The target was a bacterial topoisomerase II, possibly a single domain of the enzyme. Its site consisted mostly of strands, with adjoining loops and a helical stretch, and mixed charged side chains with aliphatic and aromatic ones.

Target sequence: MLERIRFRLAIPAETYLRHYRGDAHAVSVIAEDGRRIQFPATVLRGFVSSEGVYGRFELVFNEQNKLVEILKISE

The binder was an antibody Fv, starting from these sequences: VH: EVQLVQSGAEVKKPGASVKVSCKASGYTFTDSVIHWVRQAPGQGLEWIGGIILSTGTAKYRQKFQGRVTMTADTSTSTVYMELSSLRSEDTAVYYCARSETDGDIRSAKTYFDVWGQGTLVTVSS VL: DVQVTQSPSSLSASVGDRVTITCRSSQSLSGGLILDSLSWYLHKPGKAPQLLIYETSNRASGVPDRFSGSGSGTDFTLTISSLQPEDFATYYCMQEYNGKITFGQGTKVEIK

The two are predicted to dock like this:
Amino acid sequence: MLERIRFRLAIPAETYLRHYRGDAHAVSVIAEDGRRIQFPATVLRGFVSSEGVYGRFELVFNEQNKLVEILKISE
Amino acid sequence: EVQLVQSGAEVKKPGASVKVSCKASGYTFTDSVIHWVRQAPGQGLEWIGGIILSTGTAKYRQKFQGRVTMTADTSTSTVYMELSSLRSEDTAVYYCARSETDGDIRSAKTYFDVWGQGTLVTVSS
Amino acid sequence: DVQVTQSPSSLSASVGDRVTITCRSSQSLSGGLILDSLSWYLHKPGKAPQLLIYETSNRASGVPDRFSGSGSGTDFTLTISSLQPEDFATYYCMQEYNGKITFGQGTKVEIK
């Protein structure tokens, strides 16, 4: 059984380069449903633009709370 | 200095509504969730709900769903909690409390590090 | 729904005593993708609650080192190593589980 959780990010490029560019960093946010989530910052690499990482995202995870995929849903 | 300052005590009749305010200062208002917790006489602490200020989304304990509304005014850094259809059991001290949120390397937090002074709401017939 | 039970409901102690309060959850706390947490608060009549311990074992700013927290899974403990006069109060644990907040029923620590 797969679960989905949605959240927004607004990480300016300067903040991303300073804090999230390494393999050892994590992102922790409050999702739209109020749950707190944490995932490796490397998950965001495919979504980085010249302005940073912005938009509404969806994590898909399994019953063992393992990340299956991440999607950008909208701006 | 981080502060939460609440509106003053209220006396209400059964069936009325009450709206309590909580004004935040000393930090970035939208980097927080403001929670509401009450304590009735002789009872423990009871979580009512919280409003996520980055999105304006509120979540309520099921017991209060349908009777409580939490809103925010970003221009005044103020959160409001409105409780309707009041009963004598709603007599309590109502607190607002902050948890910090952050989308960077610091983790989002759910512990309540700053509390308002409390607002006594008395519901009497 | 999560159930959080504190033990004991009250206790009597003398200044200098070691005090142990436990908090048991019906659900095990997760530290993976979905983050859960447990914290401890002190509450005195007429005052706002005060954070003591966050994320199981971290003391909040300004909290004396006689306060310590420990635990994992479903069982958590607050310890006061040498009770002081200002420590007579009601103590609450608070669990965040799956985005929902639940307080324990409280433990009142009274002077013997």

Binder residues are marked HC (heavy chain) or LC (light chain), unmarked residues are the target's, and numbering is sequential along each chain. Every structure and outcome here was computed, and none was measured in an assay.

At the start, LC Leu33 and LC Leu35 of CDR-L1 paired backbone to backbone with the target's Gln38 and Arg36. CDR-L3 also reached Arg36, CDR-H3 extended from there to Tyr20, and CDR-H2 lay against Ile30 and Asp33. Each step was made on the template, meaning the best design up to that point, and was judged against it.

The first step put leucine in place of LC Glu96, a CDR-L3 residue that formed a salt bridge with Arg36. Under this mutation the predicted affinity moved downward, and the template was retained. The leucine could not be placed reliably, so its contacts were unknown. A hydrocarbon side chain cannot pair with arginine's charge, however, which made the missing salt bridge the likely cost.

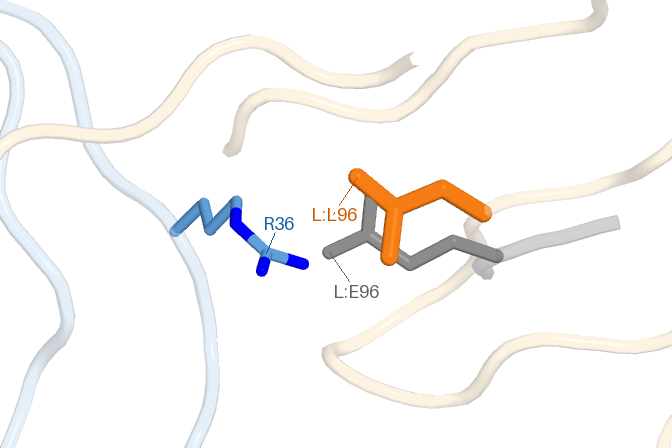
Leucine in place of LC Glu96 near Arg36, with the old side chain in gray, the new one in orange and the target in blue. Here and below, any dashes link polar atoms that lie close in one sampled model; some don't hold up in repeat predictions, and the text doesn't count them.

Arginine was then tried in place of the same salt-bridging LC Glu96. The predicted outcome was a loss of affinity, and the glutamate stayed. Again no dependable pose emerged. A positive charge would probably repel Arg36, and the loss with both a neutral and a basic residue suggested that the acid itself mattered.

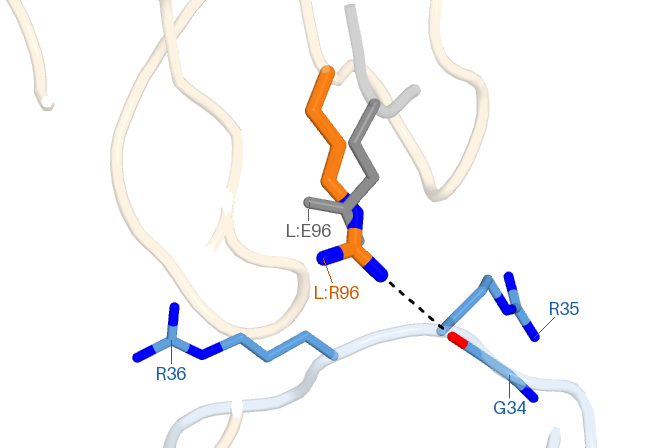
Arginine in place of LC Glu96, with target Gly34, Arg35 and Arg36.

Next came glycine in place of HC Thr110, which rested against Arg36 from CDR-H3. This yielded a binder predicted to grip the target far more firmly, and it became the template. The glycine hardly reached Arg36, but LC Glu96 now packed against that arginine, and HC Val33 met Ile30. Removing a branched side chain may have given the loop room or flexibility to let its neighbors settle closer.

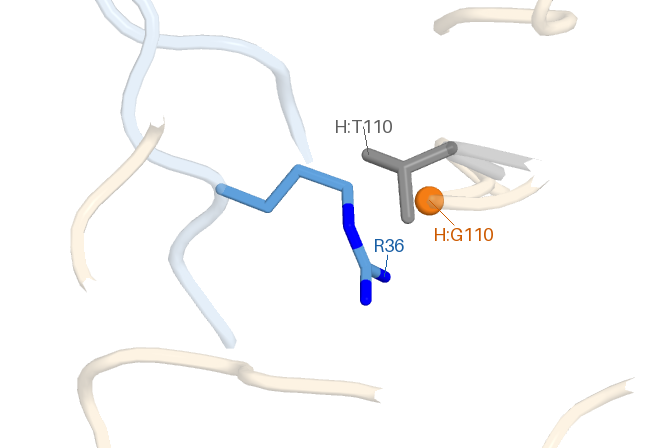
Glycine in place of HC Thr110, beside target Arg36.

The fourth step combined valine in place of HC Ile52 with proline in place of HC Ile105. The former isoleucine, in CDR-H2, lay on Ile30; the latter, in CDR-H3, touched His19 and hydrogen-bonded to Tyr20 through its backbone. The computed estimate was that binding stayed about the same, and neither mutation was kept. Valine still covered Ile30, while proline lay against His19 and Tyr20 without the hydrogen bond. Elsewhere LC Leu33 reached Leu59 and LC Asn98 bonded to Arg35, so gains and losses may have balanced.

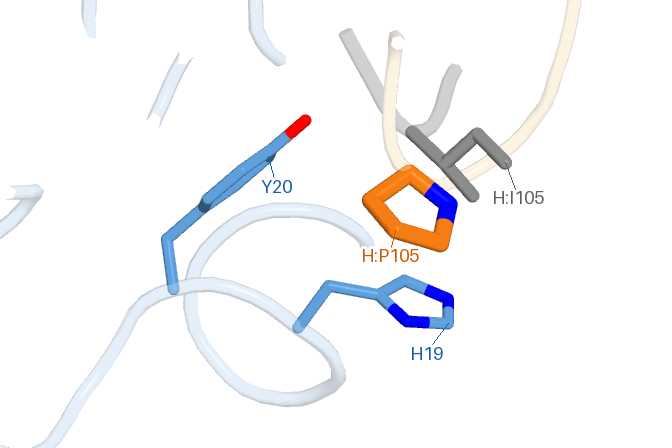
Proline in place of HC Ile105, with target His19 and Tyr20.

Serine was introduced in place of HC Thr57, a CDR-H2 residue that only grazed Glu32. Predicted binding afterward was essentially unchanged, and the template stood. Serine was just as peripheral, suggesting that threonine's extra methyl group had contributed little.

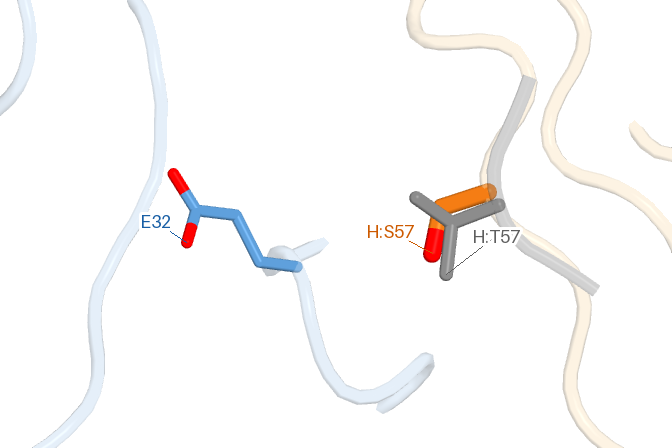
Serine in place of HC Thr57, near target Glu32.

The sixth step put asparagine in place of LC Leu35, which lay across Arg36, Ile37 and Gln38 while its backbone bonded to that of Arg36. This binder was expected to bind far less avidly than the template and was set aside. Asparagine preserved the backbone bond and added a hydrogen bond to Gln38, but it no longer touched Ile37, and HC Val33 parted from Ile30. The new polar bond apparently could not repay the loss of nonpolar cover over the strand.

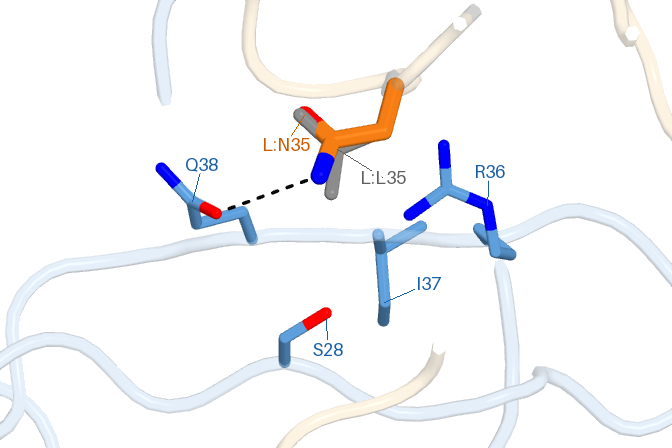
Asparagine in place of LC Leu35, with target Ser28, Arg36, Ile37 and Gln38.

Glutamate followed in place of LC Leu35, the same leucine spanning Arg36 to Gln38. With this mutation the modelled affinity fell, and leucine remained. Glutamate kept the backbone bond and the strand contacts, hydrogen-bonded to Ser28 and Gln38, and formed a salt bridge with Arg36. Meanwhile LC Glu96 lost its packing against Arg36, HC Val33 left Ile30, and HC Ala108 lost a backbone bond to Ser28. The cost of stripping water from a carboxylate, together with these disturbances, probably outweighed the added bonds.

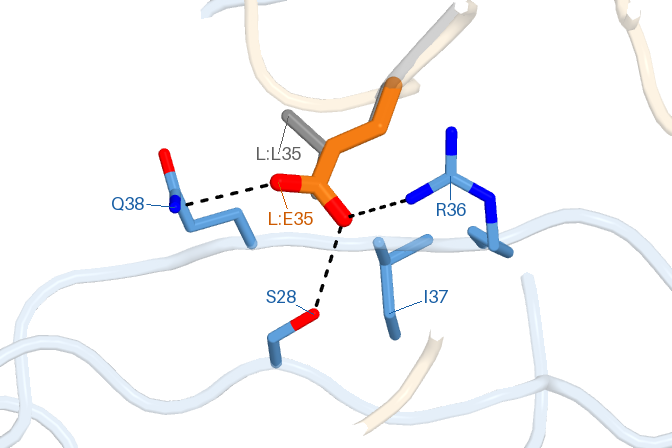
Glutamate in place of LC Leu35, with target Ser28, Arg36, Ile37 and Gln38.

One residue along CDR-L1, asparagine went in place of LC Asp36, which made only glancing contact with the target's Arg36. The predicted outcome was a gain of affinity, and the mutation was carried forward. Asparagine touched the arginine just as lightly, so the contacts did not explain the gain.

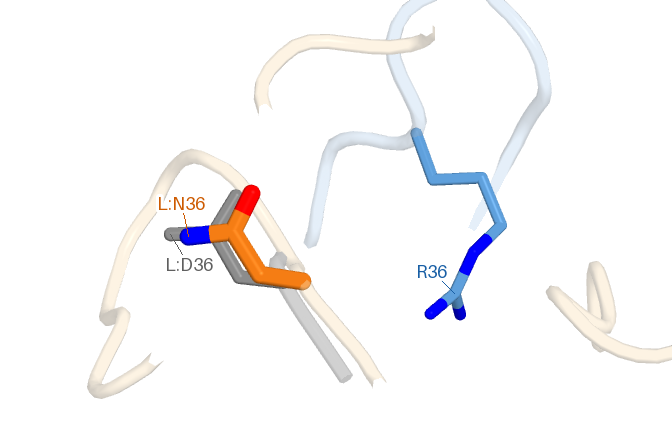
Asparagine in place of LC Asp36, near target Arg36.

The ninth step paired arginine in place of LC Leu35 with serine in place of LC Gly99. The leucine covered Arg36 to Gln38, and the glycine, in CDR-L3, brushed Gly34 and Arg35. The pair yielded a binder predicted to hold the target less firmly, and it was dropped. Arginine retained the leucine's contacts, and serine packed against Gly34 and Arg35. LC Leu33 gained Phe39 and Leu59 as neighbors, and the backbone of HC Asp104 bonded to Tyr20, while that of HC Arg106 released Ser28. A positive charge beside Arg36 was a plausible liability, although the two mutations could not be judged separately.

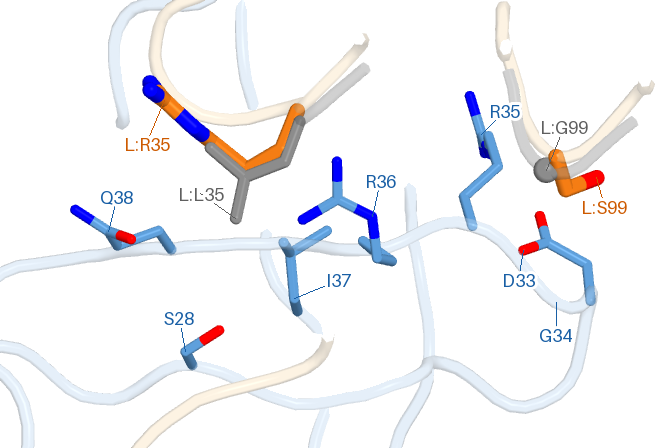
Arginine in place of LC Leu35 and serine in place of LC Gly99, with target Ser28 and Asp33 through Gln38.

In CDR-H3, alanine was tried in place of HC Asp104, which skimmed Thr15 and Tyr20. By the computed estimate this left binding much as it was, and the aspartate was kept. The alanine's backbone hydrogen-bonded to Tyr20, but HC Arg106 lost its packing against Tyr20 and its backbone bond to Ser28. The loop seemed to have traded contacts of similar worth, with little dependence on the charge.

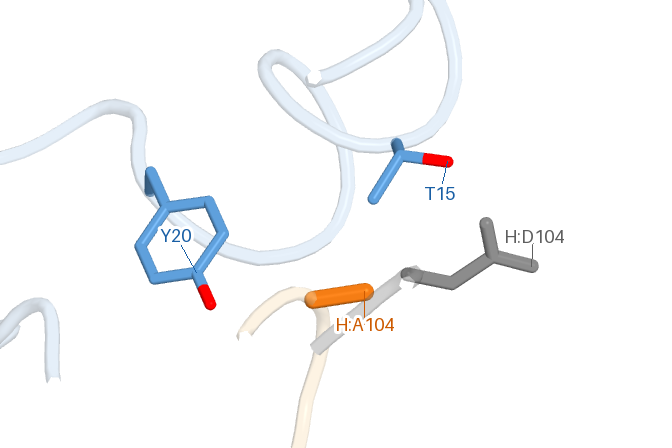
Alanine in place of HC Asp104, with target Thr15 and Tyr20.

The eleventh step put glutamine in place of LC Leu33, whose side chain leaned on Phe61 and Asn65 while its backbone paired with Gln38. Predicted binding after this mutation was sharply reduced, and the template was unchanged. Glutamine kept the same partners, so no lost contact accounted for the drop. The likelier cause was chemical: an amide gives up favorable bonds with water to sit against a phenyl ring, whereas leucine benefits from being buried there.

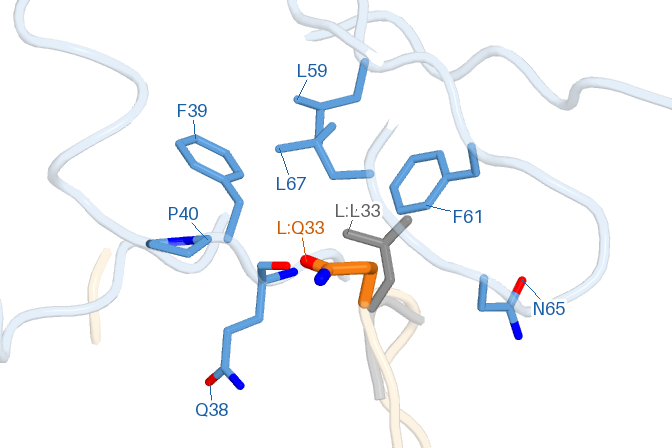
Glutamine in place of LC Leu33, among target residues including Gln38, Leu59, Phe61 and Asn65.

Tyrosine in place of HC Thr55 was then combined with valine in place of HC Thr101. The first threonine, in CDR-H2, had no consistent contact with the target, and the second, in CDR-H3, rested on Ile30. The resulting binder was expected to bind more avidly, and it became the template. Tyrosine lay against Arg8, Ile30, Ala31 and Glu32 and hydrogen-bonded to the backbones of Arg8 and Ile30, whereas valine scarcely met Ile30.

CDR-H3 rearranged its contacts as well. HC Ile105 exchanged its backbone bond to Tyr20 for packing against Ile11 and Tyr20, and HC Arg106 left Tyr20 to pair with the backbone of Ile30. A large ring tipped with a hydroxyl could plausibly bridge a gap that threonine could not, but neither mutation was tested alone, so the credit belonged to the pair.

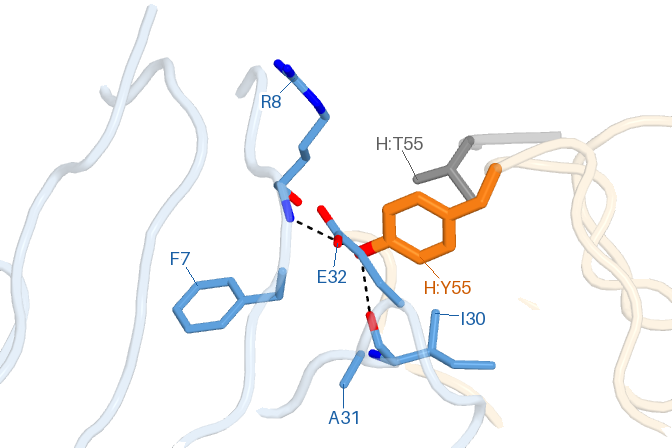
Tyrosine in place of HC Thr55, with target Phe7, Arg8, Ile30, Ala31 and Glu32.

The thirteenth step put valine in place of LC Leu35, which still lay over Arg36, Ile37 and Gln38. Under this mutation the predicted affinity hardly moved, and leucine was retained. Valine reproduced both the packing and the backbone bond to Arg36. Set beside the polar and charged replacements, this suggested that nonpolar character mattered more here than exact length.

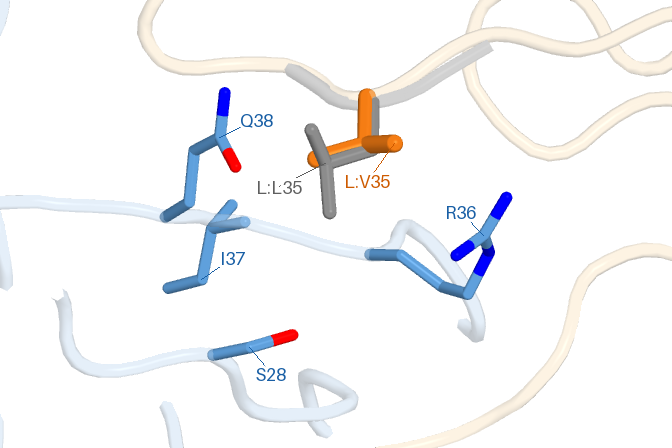
Valine in place of LC Leu35, with target Ser28, Arg36, Ile37 and Gln38.

Glycine next went in place of HC Ser54, a CDR-H2 residue at the fringe of Ile30. The predicted outcome was no appreciable change in affinity, and the serine stayed. Glycine made no lasting contact with the target, but there had apparently been little to lose.

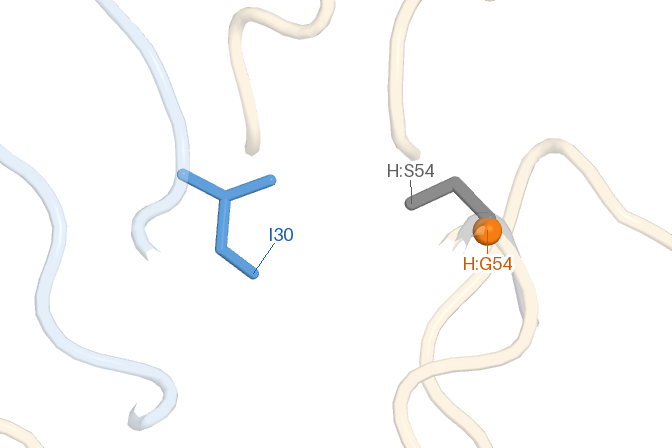
Glycine in place of HC Ser54, near target Ile30.

Methionine was tried in place of LC Gly99, which lay just within reach of Gly34 and Arg35. It yielded a binder predicted to grip less firmly than the template and was not adopted. Methionine packed against Gly34, but neighboring LC Asn98 exchanged its hydrogen bond to Arg35 for simple packing. HC Asp104 also lost touch with Thr15, and HC Ile105 with His19. Added bulk at this edge may have nudged the Fv away from better contacts.

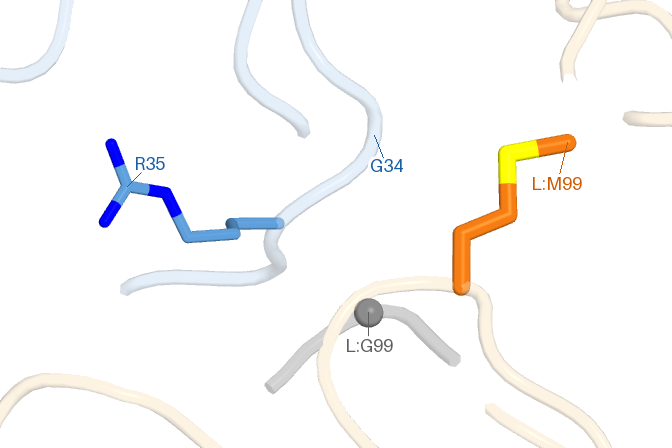
Methionine in place of LC Gly99, with target Gly34 and Arg35.

The best design overall was the template established at the twelfth step, which had a confidently modelled interface and was predicted to bind far better than the start. It carried tyrosine in place of HC Thr55, valine in place of HC Thr101, glycine in place of HC Thr110 and asparagine in place of LC Asp36.

Final sequences: VH: EVQLVQSGAEVKKPGASVKVSCKASGYTFTDSVIHWVRQAPGQGLEWIGGIILSYGTAKYRQKFQGRVTMTADTSTSTVYMELSSLRSEDTAVYYCARSEVDGDIRSAKGYFDVWGQGTLVTVSS VL: DVQVTQSPSSLSASVGDRVTITCRSSQSLSGGLILNSLSWYLHKPGKAPQLLIYETSNRASGVPDRFSGSGSGTDFTLTISSLQPEDFATYYCMQEYNGKITFGQGTKVEIK

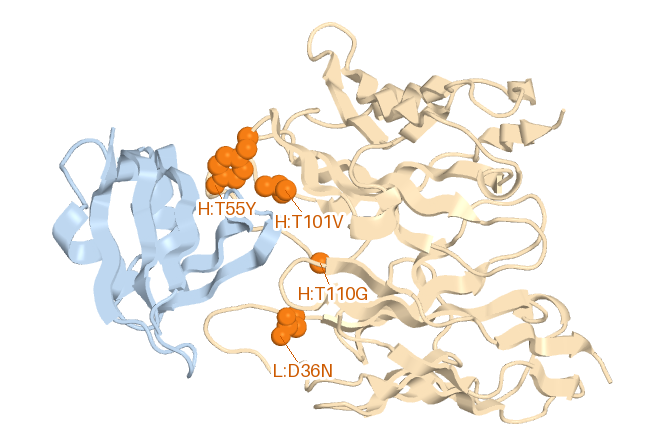
The whole final complex, with the target in pale blue, the binder in pale orange and the side chains that differ from the start as orange spheres.

The predictions favored a binder that paired its CDR-L1 backbone with the target strand from Arg36 to Gln38 and flanked that pairing with nonpolar side chains: leucine at LC 33 against Phe61, and leucine or valine at LC 35. Around Arg36 they favored glutamate at LC 96 for the salt bridge, glycine at HC 110 and, for unclear reasons, a neutral amide at LC 36. Near Arg8 and Ile30 they favored tyrosine at HC 55 together with valine at HC 101. In that design HC Ile105 lay against Ile11, His19 and Tyr20, and the backbones of HC Arg106 and HC Ala108 held Ile30 and Arg36.

The mutations tried at HC 54, 57 and 104, and jointly at HC 52 and 105, made little predicted difference. The predictions disfavored removing the acid at LC 96, adding a bulky side chain at LC 99, and placing polar side chains at LC 33 or LC 35, even where these offered additional hydrogen bonds or a salt bridge.